The target is glutaredoxin from Enterobacterales.

Target sequence: MQIFDKIKKQINNNHVILYMKGNPKNPQCGFSDRTVKIILFYKIKFTYIDVLKNPDIRKYLPKYANWPTFPQLWVNKELIGGYDILYTLHNNGQLKNILNFKNII

Starting binder sequence: EPTFRFLEGLSPEDALAAFEAMKEALVRQARRLEREIESGRVEADDPESEELYRRFAENRLERYRELFERFLERRRARAAQ

Predicted starting complex, target first:
Amino acid sequence: MQIFDKIKKQINNNHVILYMKGNPKNPQCGFSDRTVKIILFYKIKFTYIDVLKNPDIRKYLPKYANWPTFPQLWVNKELIGGYDILYTLHNNGQLKNILNFKNII
Amino acid sequence: EPTFRFLEGLSPEDALAAFEAMKEALVRQARRLEREIESGRVEADDPESEELYRRFAENRLERYRELFERFLERRRARAAQ
């Protein structure tokens, strides 16, 4: 079993999961800081993974996701994006519905 | 693999606007990453990670367009029933 199985389980078991540098109380890079503050604005339940304390995930999540940067926000098993996408969706008023989306069928 | 299911709760107009906004955000991010690569500010652990940075726009924008068109086809098919 490889690190990809671990990542897949994390994403499958957590409806909203944020991969970030640091944690929500002590973000360790500017984009992680700004992203987690956007998510906290919506007051939703979410899981975070501090990739600085999980070097296997830091190394392999970019390859698994085909997405080279952190933070990464995943909702209902789908990568939504990083800071740039979340900021834009937040500003256009659409992020709340995206954070709450569920399988309709 | 993106399916854009997170846009299905939006009107067709809002889903398209969200997708266009996401594409614009990806272009901005890609330009910023290119500048970081040119300046040597990229933190890459190995050649594979560096390649992901260099090909960010190719690896994401082209794929996003294809998947979004399939998303629109699925919505049109459901609406026709």

All structures here are modeled, and every verdict on binding is a prediction drawn from a computed score for the interface, not a measurement.

## Trial 1: A25Q

The binder mutation A25Q scores far below the starting design, which serves as the reference until a variant surpasses it. A25, in the binder's first helix, rests against target D84 and I85. Glutamine keeps the D84 contact and reaches target T88 with a hydrogen bond, but leaves I85. Farther off, binder D14 loses its backbone hydrogen bond to target Q94. The likely trouble is size: where a helix lies close to the target, a new hydrogen bond may not repay the cost of fitting in a longer side chain.

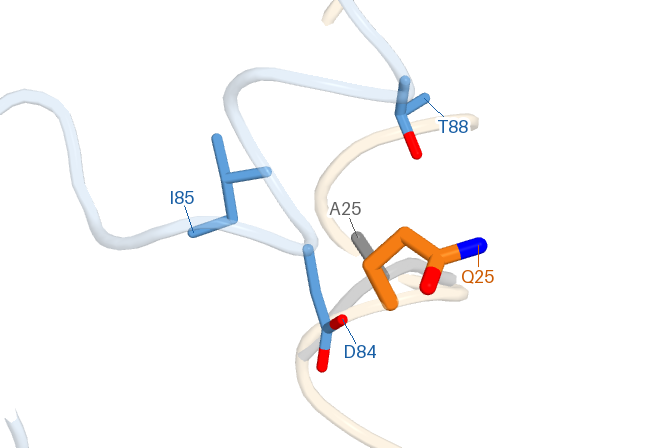
A25Q beside target D84, I85 and T88, with the old side chain in gray, the new one in orange and target residues in blue. The close-ups each come from a single predicted structure, whose polar contacts are dashed; some don't hold up in repeat predictions, and the text doesn't count them.

## Trial 2: L16E/A17S

L16E/A17S is predicted to be tolerated, scoring about level with the reference. Both sites are in the first helix. Position 16 has no lasting contact with the target as leucine or glutamate, and position 17 only grazes target Q94 as alanine or serine. Binder T3 gains a backbone hydrogen bond to target E78, but the added polarity at the mutated sites finds no partner. The reference is unchanged.

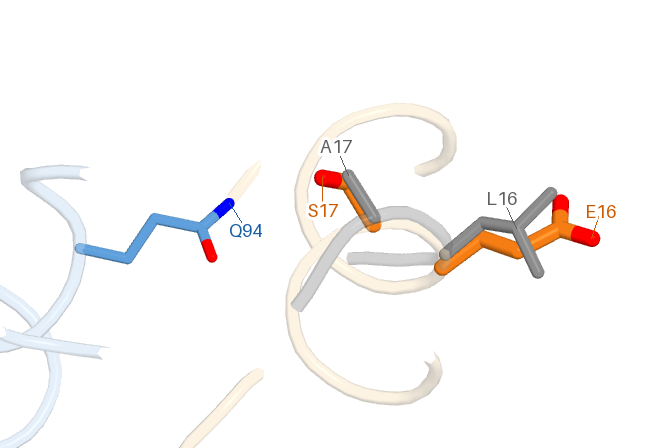
L16E and A17S, shown with target Q94.

## Trial 3: A25G/R70E

With A25G/R70E, the score hardly moves and the reference stays. Glycine only brushes target D84, I85 and T88, while position 70, in the second helix, stays clear of the target with either charge. Along the first helix, binder A17 and A21 gain backbone hydrogen bonds to target N92 and T88, respectively, and A18 settles against target Q94. In exchange, binder D14 and R28 lose their hydrogen bonds to target Q94 and T88. Removing the methyl group at 25 may let the helix sit differently, with gains and losses roughly canceling.

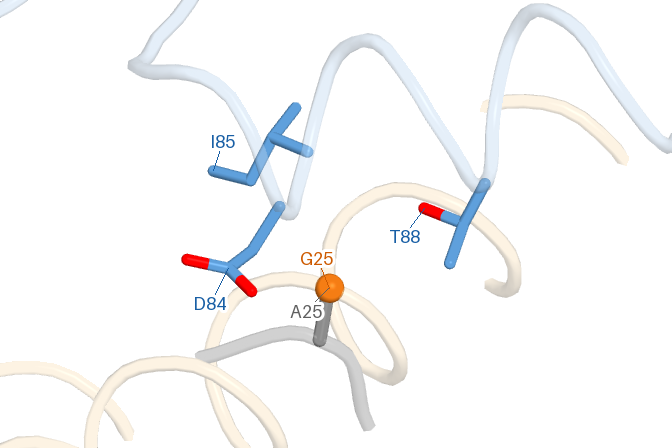
A25G, shown with target D84, I85 and T88.

## Trial 4: A18H/Q29K

A18H/Q29K is predicted to be severely damaging, and the model cannot place this binder with confidence. In the reference, A18 lies just within reach of target L89, N92 and Q94, while Q29 hydrogen-bonds to target T69 and leans on target D84. A histidine ring could crowd the first site, and lysine cannot accept a hydrogen bond as glutamine can. Without a reliable structure or separate variants, neither explanation can be confirmed.

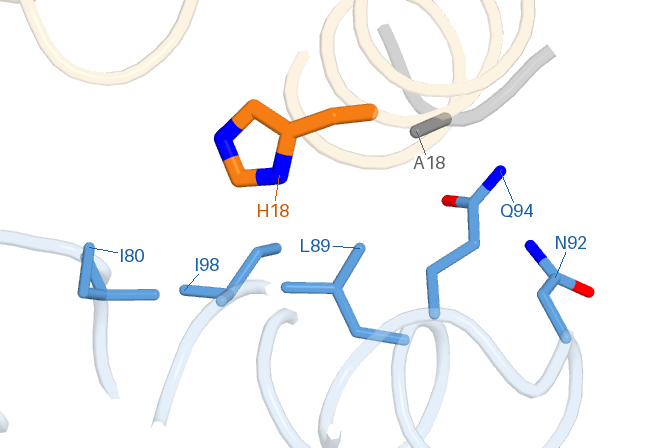
A18H, shown with target I80, L89, N92, Q94 and I98.

## Trial 5: R32K/L33A

The pair R32K/L33A is markedly inferior by the score. In the first helix, R32 lies against target F31 and forms a salt bridge with target D84. Lysine keeps the charge, yet loses the bridge and only skims F31. Alanine at 33 gives up leucine's contact with target T69, and binder Q29 also slips off target D84. Arginine's broad, flat guanidinium group plausibly suits a site offering both an aromatic ring and a carboxylate, though L33A may share the blame.

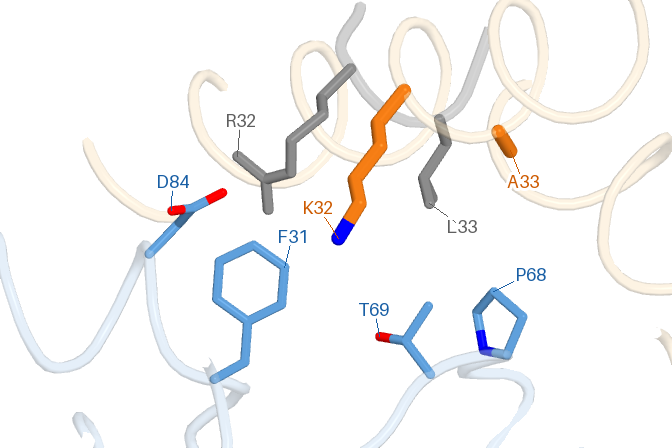
R32K and L33A, shown with target F31, P68, T69 and D84.

## Trial 6: R5S/S49Y

R5S/S49Y scores about the same as the reference and is not carried forward. R5, in the binder's N-terminal loop, has a salt bridge with target E78 and further contacts with target N76, F101 and N103. Serine makes only a hydrogen bond to E78. In the second helix, tyrosine at 49 trades serine's hydrogen bond to target K63 for hydrogen bonds to the backbone of target R58 and K59, and lies against target K59 and P62. The salt bridge to K63 passes from binder D46 to E48. The tyrosine may offset the lost arginine, or neither change may matter much.

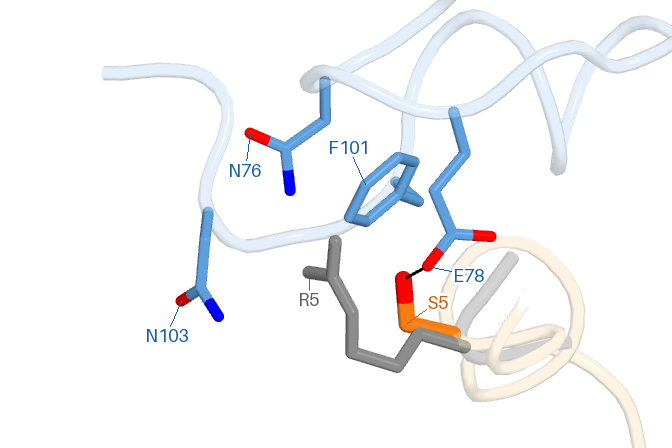
R5S, shown with target N76, E78, F101 and N103.

## Trial 7: A25I

A25I falls far below the reference in score. Isoleucine touches target D84 and I85, as alanine does, but its neighbors suffer: binder M22 leaves target L89, L26 leaves target I85, and R28 loses its hydrogen bond to target T88. The branched side chain appears to wedge the helix away from its hydrophobic seat. With glutamine also scoring poorly and glycine tolerated in a pair, position 25 seems limited by space more than by polarity.

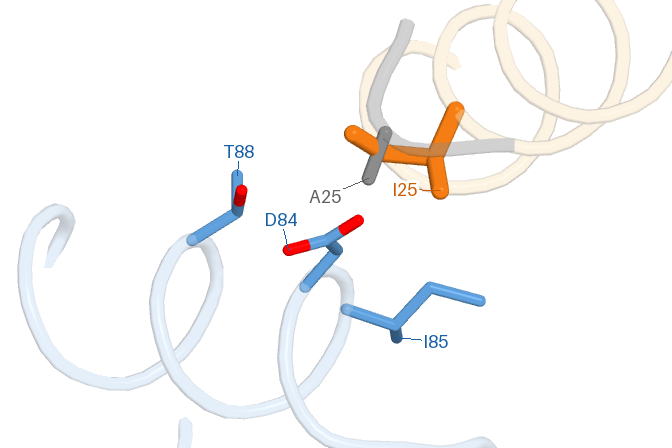
A25I, shown with target D84, I85 and T88.

## Trial 8: E8D/A17S

E8D/A17S is superior by the score and becomes the reference. In the N-terminal loop, the shorter aspartate gives up a glancing contact with target I104. Serine at 17 lightly touches target N92 as well as Q94. Elsewhere, binder T3 gains a backbone hydrogen bond to target E78, and binder R60 comes to rest on target N66 while losing its bond to the backbone of target A65. These shifts do not clearly explain the gain. A17S brought no improvement alongside L16E, so its own contribution is uncertain.

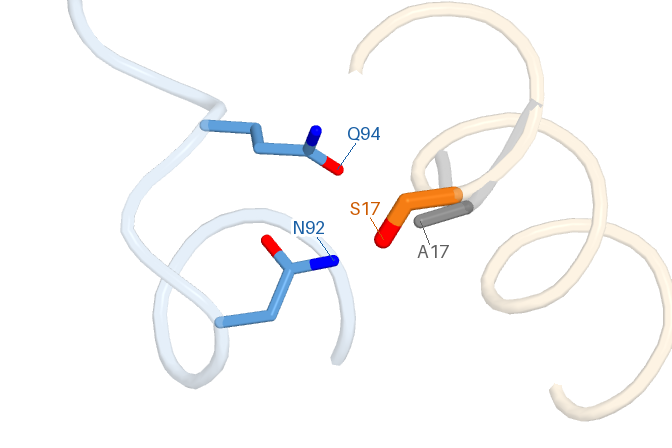
A17S, shown with target N92 and Q94.

## Trial 9: E48Q

The single mutation E48Q is predicted to be damaging and is dropped. E48, in the second helix, lies against target K63, whereas glutamine has no lasting target contact. Binder R5 also loses a hydrogen bond to the backbone of target N76. Since glutamate and glutamine are nearly the same size, charge is the likely difference: an acid near K63 can attract it even without a steady salt bridge.

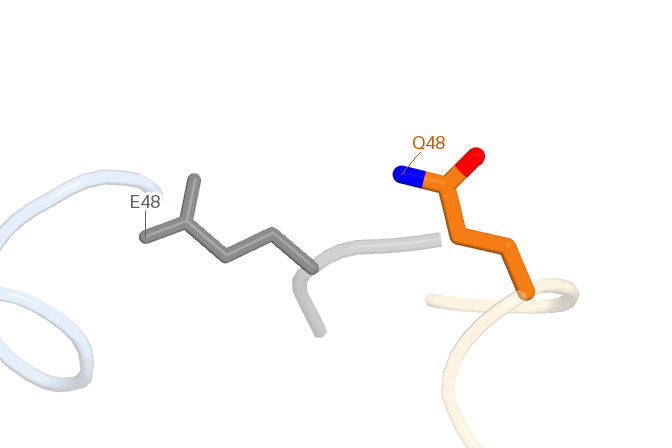
E48Q, with the old binder laid onto the new pose and no target residue close enough to be drawn.

## Trial 10: T3A/R55L

T3A/R55L scores below the reference. T3 hydrogen-bonds to target E78 through both its backbone and its side chain, while alanine, lacking the hydroxyl, scarcely reaches it. Position 55 has no steady target contact before or after, although in the same helix binder L52 leaves target P68 and R60 stops resting on target N66. A looser hold on E78 is a reasonable explanation, but a disturbed second helix could also contribute.

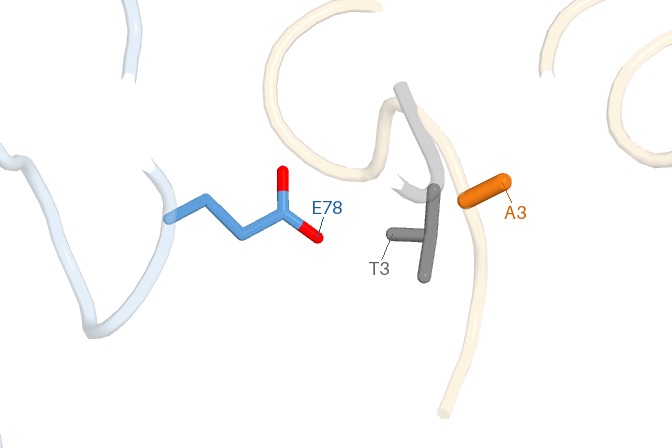
T3A, shown with target E78.

## Trial 11: P12L/A25G

P12L/A25G is predicted to be advantageous, and both mutations enter the reference. Position 12, in the first helix, makes no lasting target contact with either residue. Glycine at 25 again reduces the contact with target D84 and I85 to a light touch. Binder S17 now hydrogen-bonds to target N92, and D14 swaps its backbone bond to target Q94 for a side-chain bond and packing, while binder R5 and F6 leave target F101. Glycine may let the helix settle so that the serine finds a partner. However, A25G gave no gain with R70E on the earlier reference, and P12L could be acting through the helix's shape.

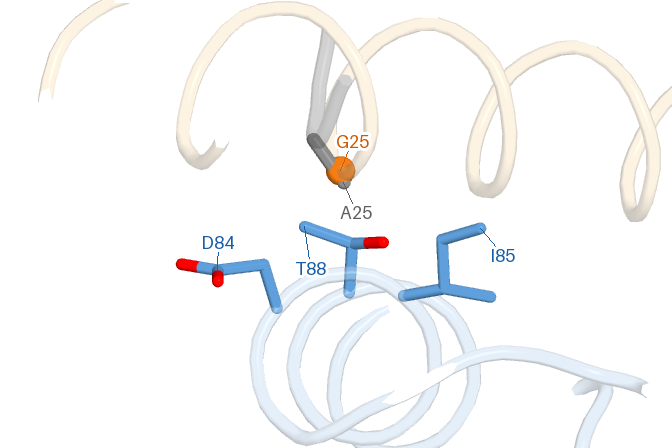
A25G, shown with target D84, I85 and T88.

## Trial 12: L33V

L33V scores above the reference and replaces it. By this stage L33 only grazes target T69, and valine has no steady target contact at all. The other change is a loss, that of the hydrogen bond from binder S49 to target K63, so the contacts do not account for the improvement. The result does suggest that leucine's reach to T69 is dispensable, which turns suspicion toward R32K in trial 5, although alanine need not behave like valine.

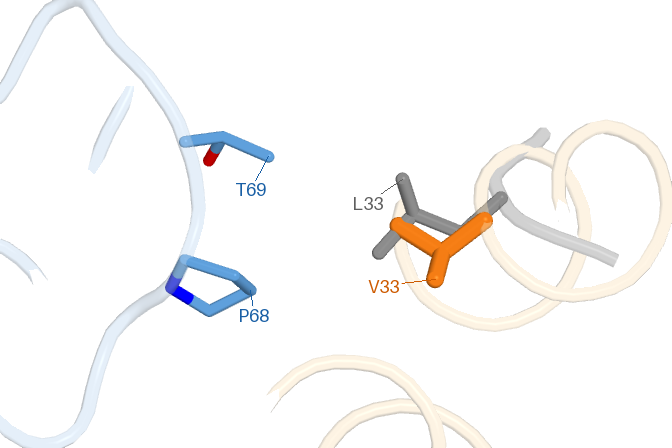
L33V, shown with target P68 and T69.

## Trial 13: E51A/A57G

By the score, E51A/A57G is about equal to the reference, which is retained. Neither of these second-helix positions engages the target before or after. Binder G25, S49 and Y53 gain contacts with target T88, K63 and T69, respectively. Meanwhile, binder R5 loses its backbone bond and packing with target E78, and binder L7 leaves target I98. Those loop contacts can evidently lapse without a net penalty.

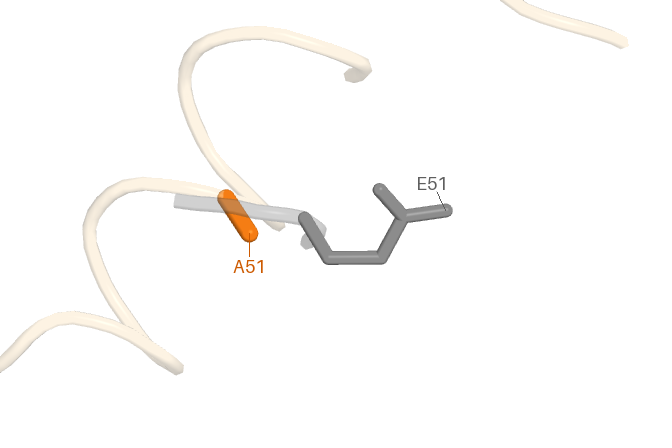
E51A, with no target residue close enough to be drawn.

## Trial 14: D14S/E48R

D14S/E48R is predicted to be heavily damaging. D14 hydrogen-bonds to target Q94 and lies against it, but the shorter serine only skims target Q94 and N97. Arginine at 48 loses the contact with target K63 and puts a positive charge where an acid faced that lysine. Repulsion would fit the decline seen with E48Q, though the lost hold on Q94 may matter too, and the pair cannot separate them.

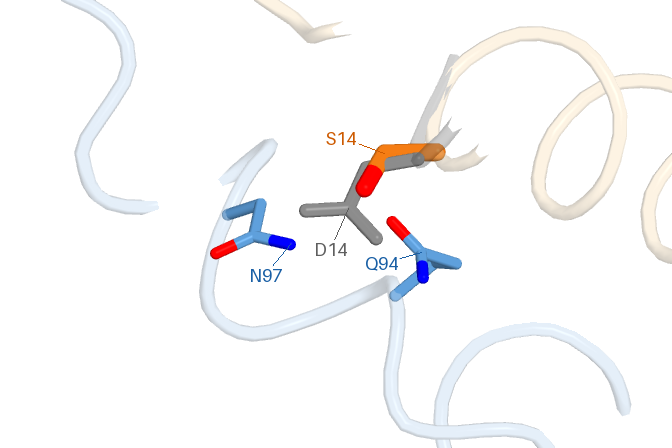
D14S, shown with target Q94 and N97.

## Trial 15: L61R

The L61R variant is inferior by the score. Position 61, in the second helix, has no steady target contact as either residue, so any effect is probably indirect. Binder Q29 gains contact with target W67 and R60 regains its bond to the backbone of target A65, but binder L26 leaves target I85. One possibility is that leucine helps the two binder helices fit together, and that a long, charged replacement shifts the face they present.

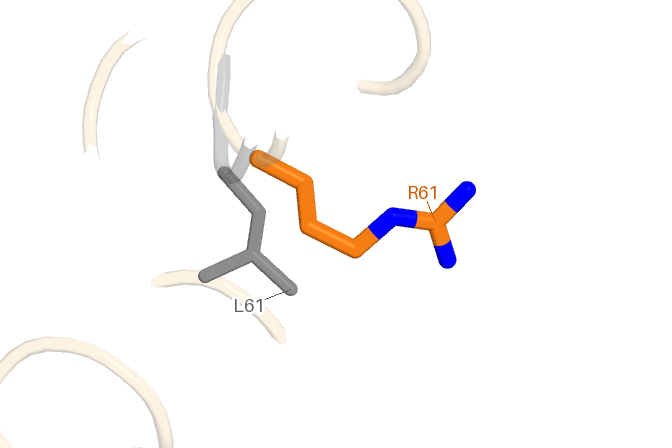
L61R, with no target residue close enough to be drawn.

## Trial 16: A18S/L52W

A18S/L52W scores lower than the reference. Serine at 18 keeps alanine's contact with target Q94 and adds a hydrogen bond to it. Tryptophan at 52 covers target P62, N66 and P68, as leucine does, and also reaches target W67 and hydrogen-bonds to N66. The N-terminal loop loses the same contacts as in trial 13, where the score held, so the contacts offer no clear cause. The bulky ring or the hydroxyl may fit less well than the added interactions suggest.

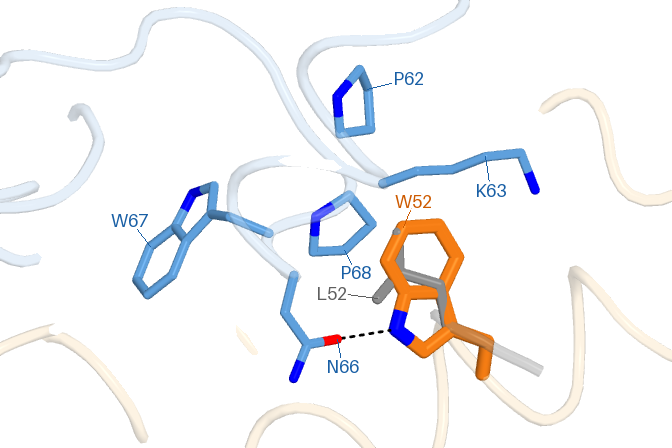
L52W, shown with target P62, K63, N66, W67 and P68.

## Trial 17: V27M

For V27M, the prediction is that the change is damaging, and the reference stands. Neither valine nor methionine at this first-helix position contacts the target steadily. The gains at binder G25, S49 and Y53 repeat those of trial 13, but here binder L26 leaves target I85 and Y53 loses its hydrogen bond to the backbone of target P68. The longer side chain may shift the helices enough to disturb both. L26 also parts from I85 with A25I and L61R, which hints that this contact matters.

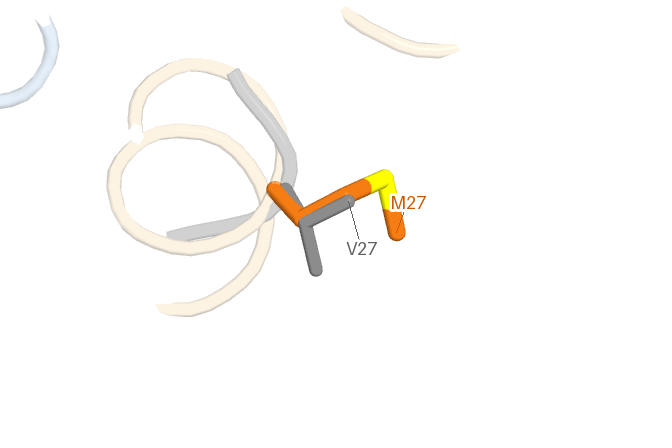
V27M, with no target residue close enough to be drawn.

## The resulting design

The best design is the reference established in trial 12, carrying E8D/P12L/A17S/A25G/L33V. It scores far above the start, and its interface is modeled with confidence.

Final binder sequence: EPTFRFLDGLSLEDALSAFEAMKEGLVRQARRVEREIESGRVEADDPESEELYRRFAENRLERYRELFERFLERRRARAAQ

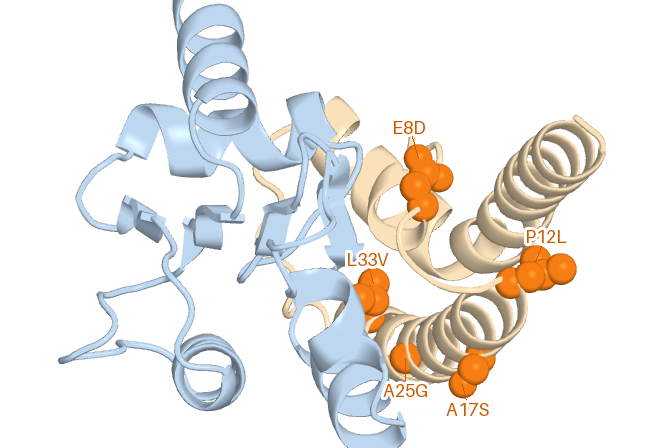
The whole final complex, with the target in pale blue, the binder in pale orange and the side chains that differ from the start as orange spheres.

## What this target wants

The predictions favor a first helix lying close along target D84, I85, T88 and L89. That calls for glycine or alanine at binder position 25, flanked by hydrophobic M22 and L26, with L26 reaching target W67 and I85. Toward one end, binder D14 and S17 hydrogen-bond to target Q94 and N92, beside the small A18 and A21. Toward the other, Q29 bonds to target T69, and arginine at 32 engages both target F31 and D84. Valine is favored over leucine at 33.

On the second helix, binder L52, Y53 and F56 give hydrophobic and aromatic cover to the target's P62 to P68 stretch, and Y53 and R60 bond to its backbone. Acidic residues suit the nearby basic surface, with binder E43 meeting target K21 and R58, and D46 and E48 meeting target K63. The N-terminal loop holds target E78 through backbone hydrogen bonds, the T3 hydroxyl and the R5 charge, while binder F6 and L7 cover target I98. Several of these roles rest on the modeled structure alone.

The predictions argue most directly against bulk at binder position 25, loss of the acid at 48, and the mutations V27M and L61R, even though those last sites lie off the interface. Paired mutations add a less certain case for keeping T3, D14, A18, Q29, R32 and L52. Overall, a close fit that preserves the existing contacts is favored over larger side chains that reach for new ones.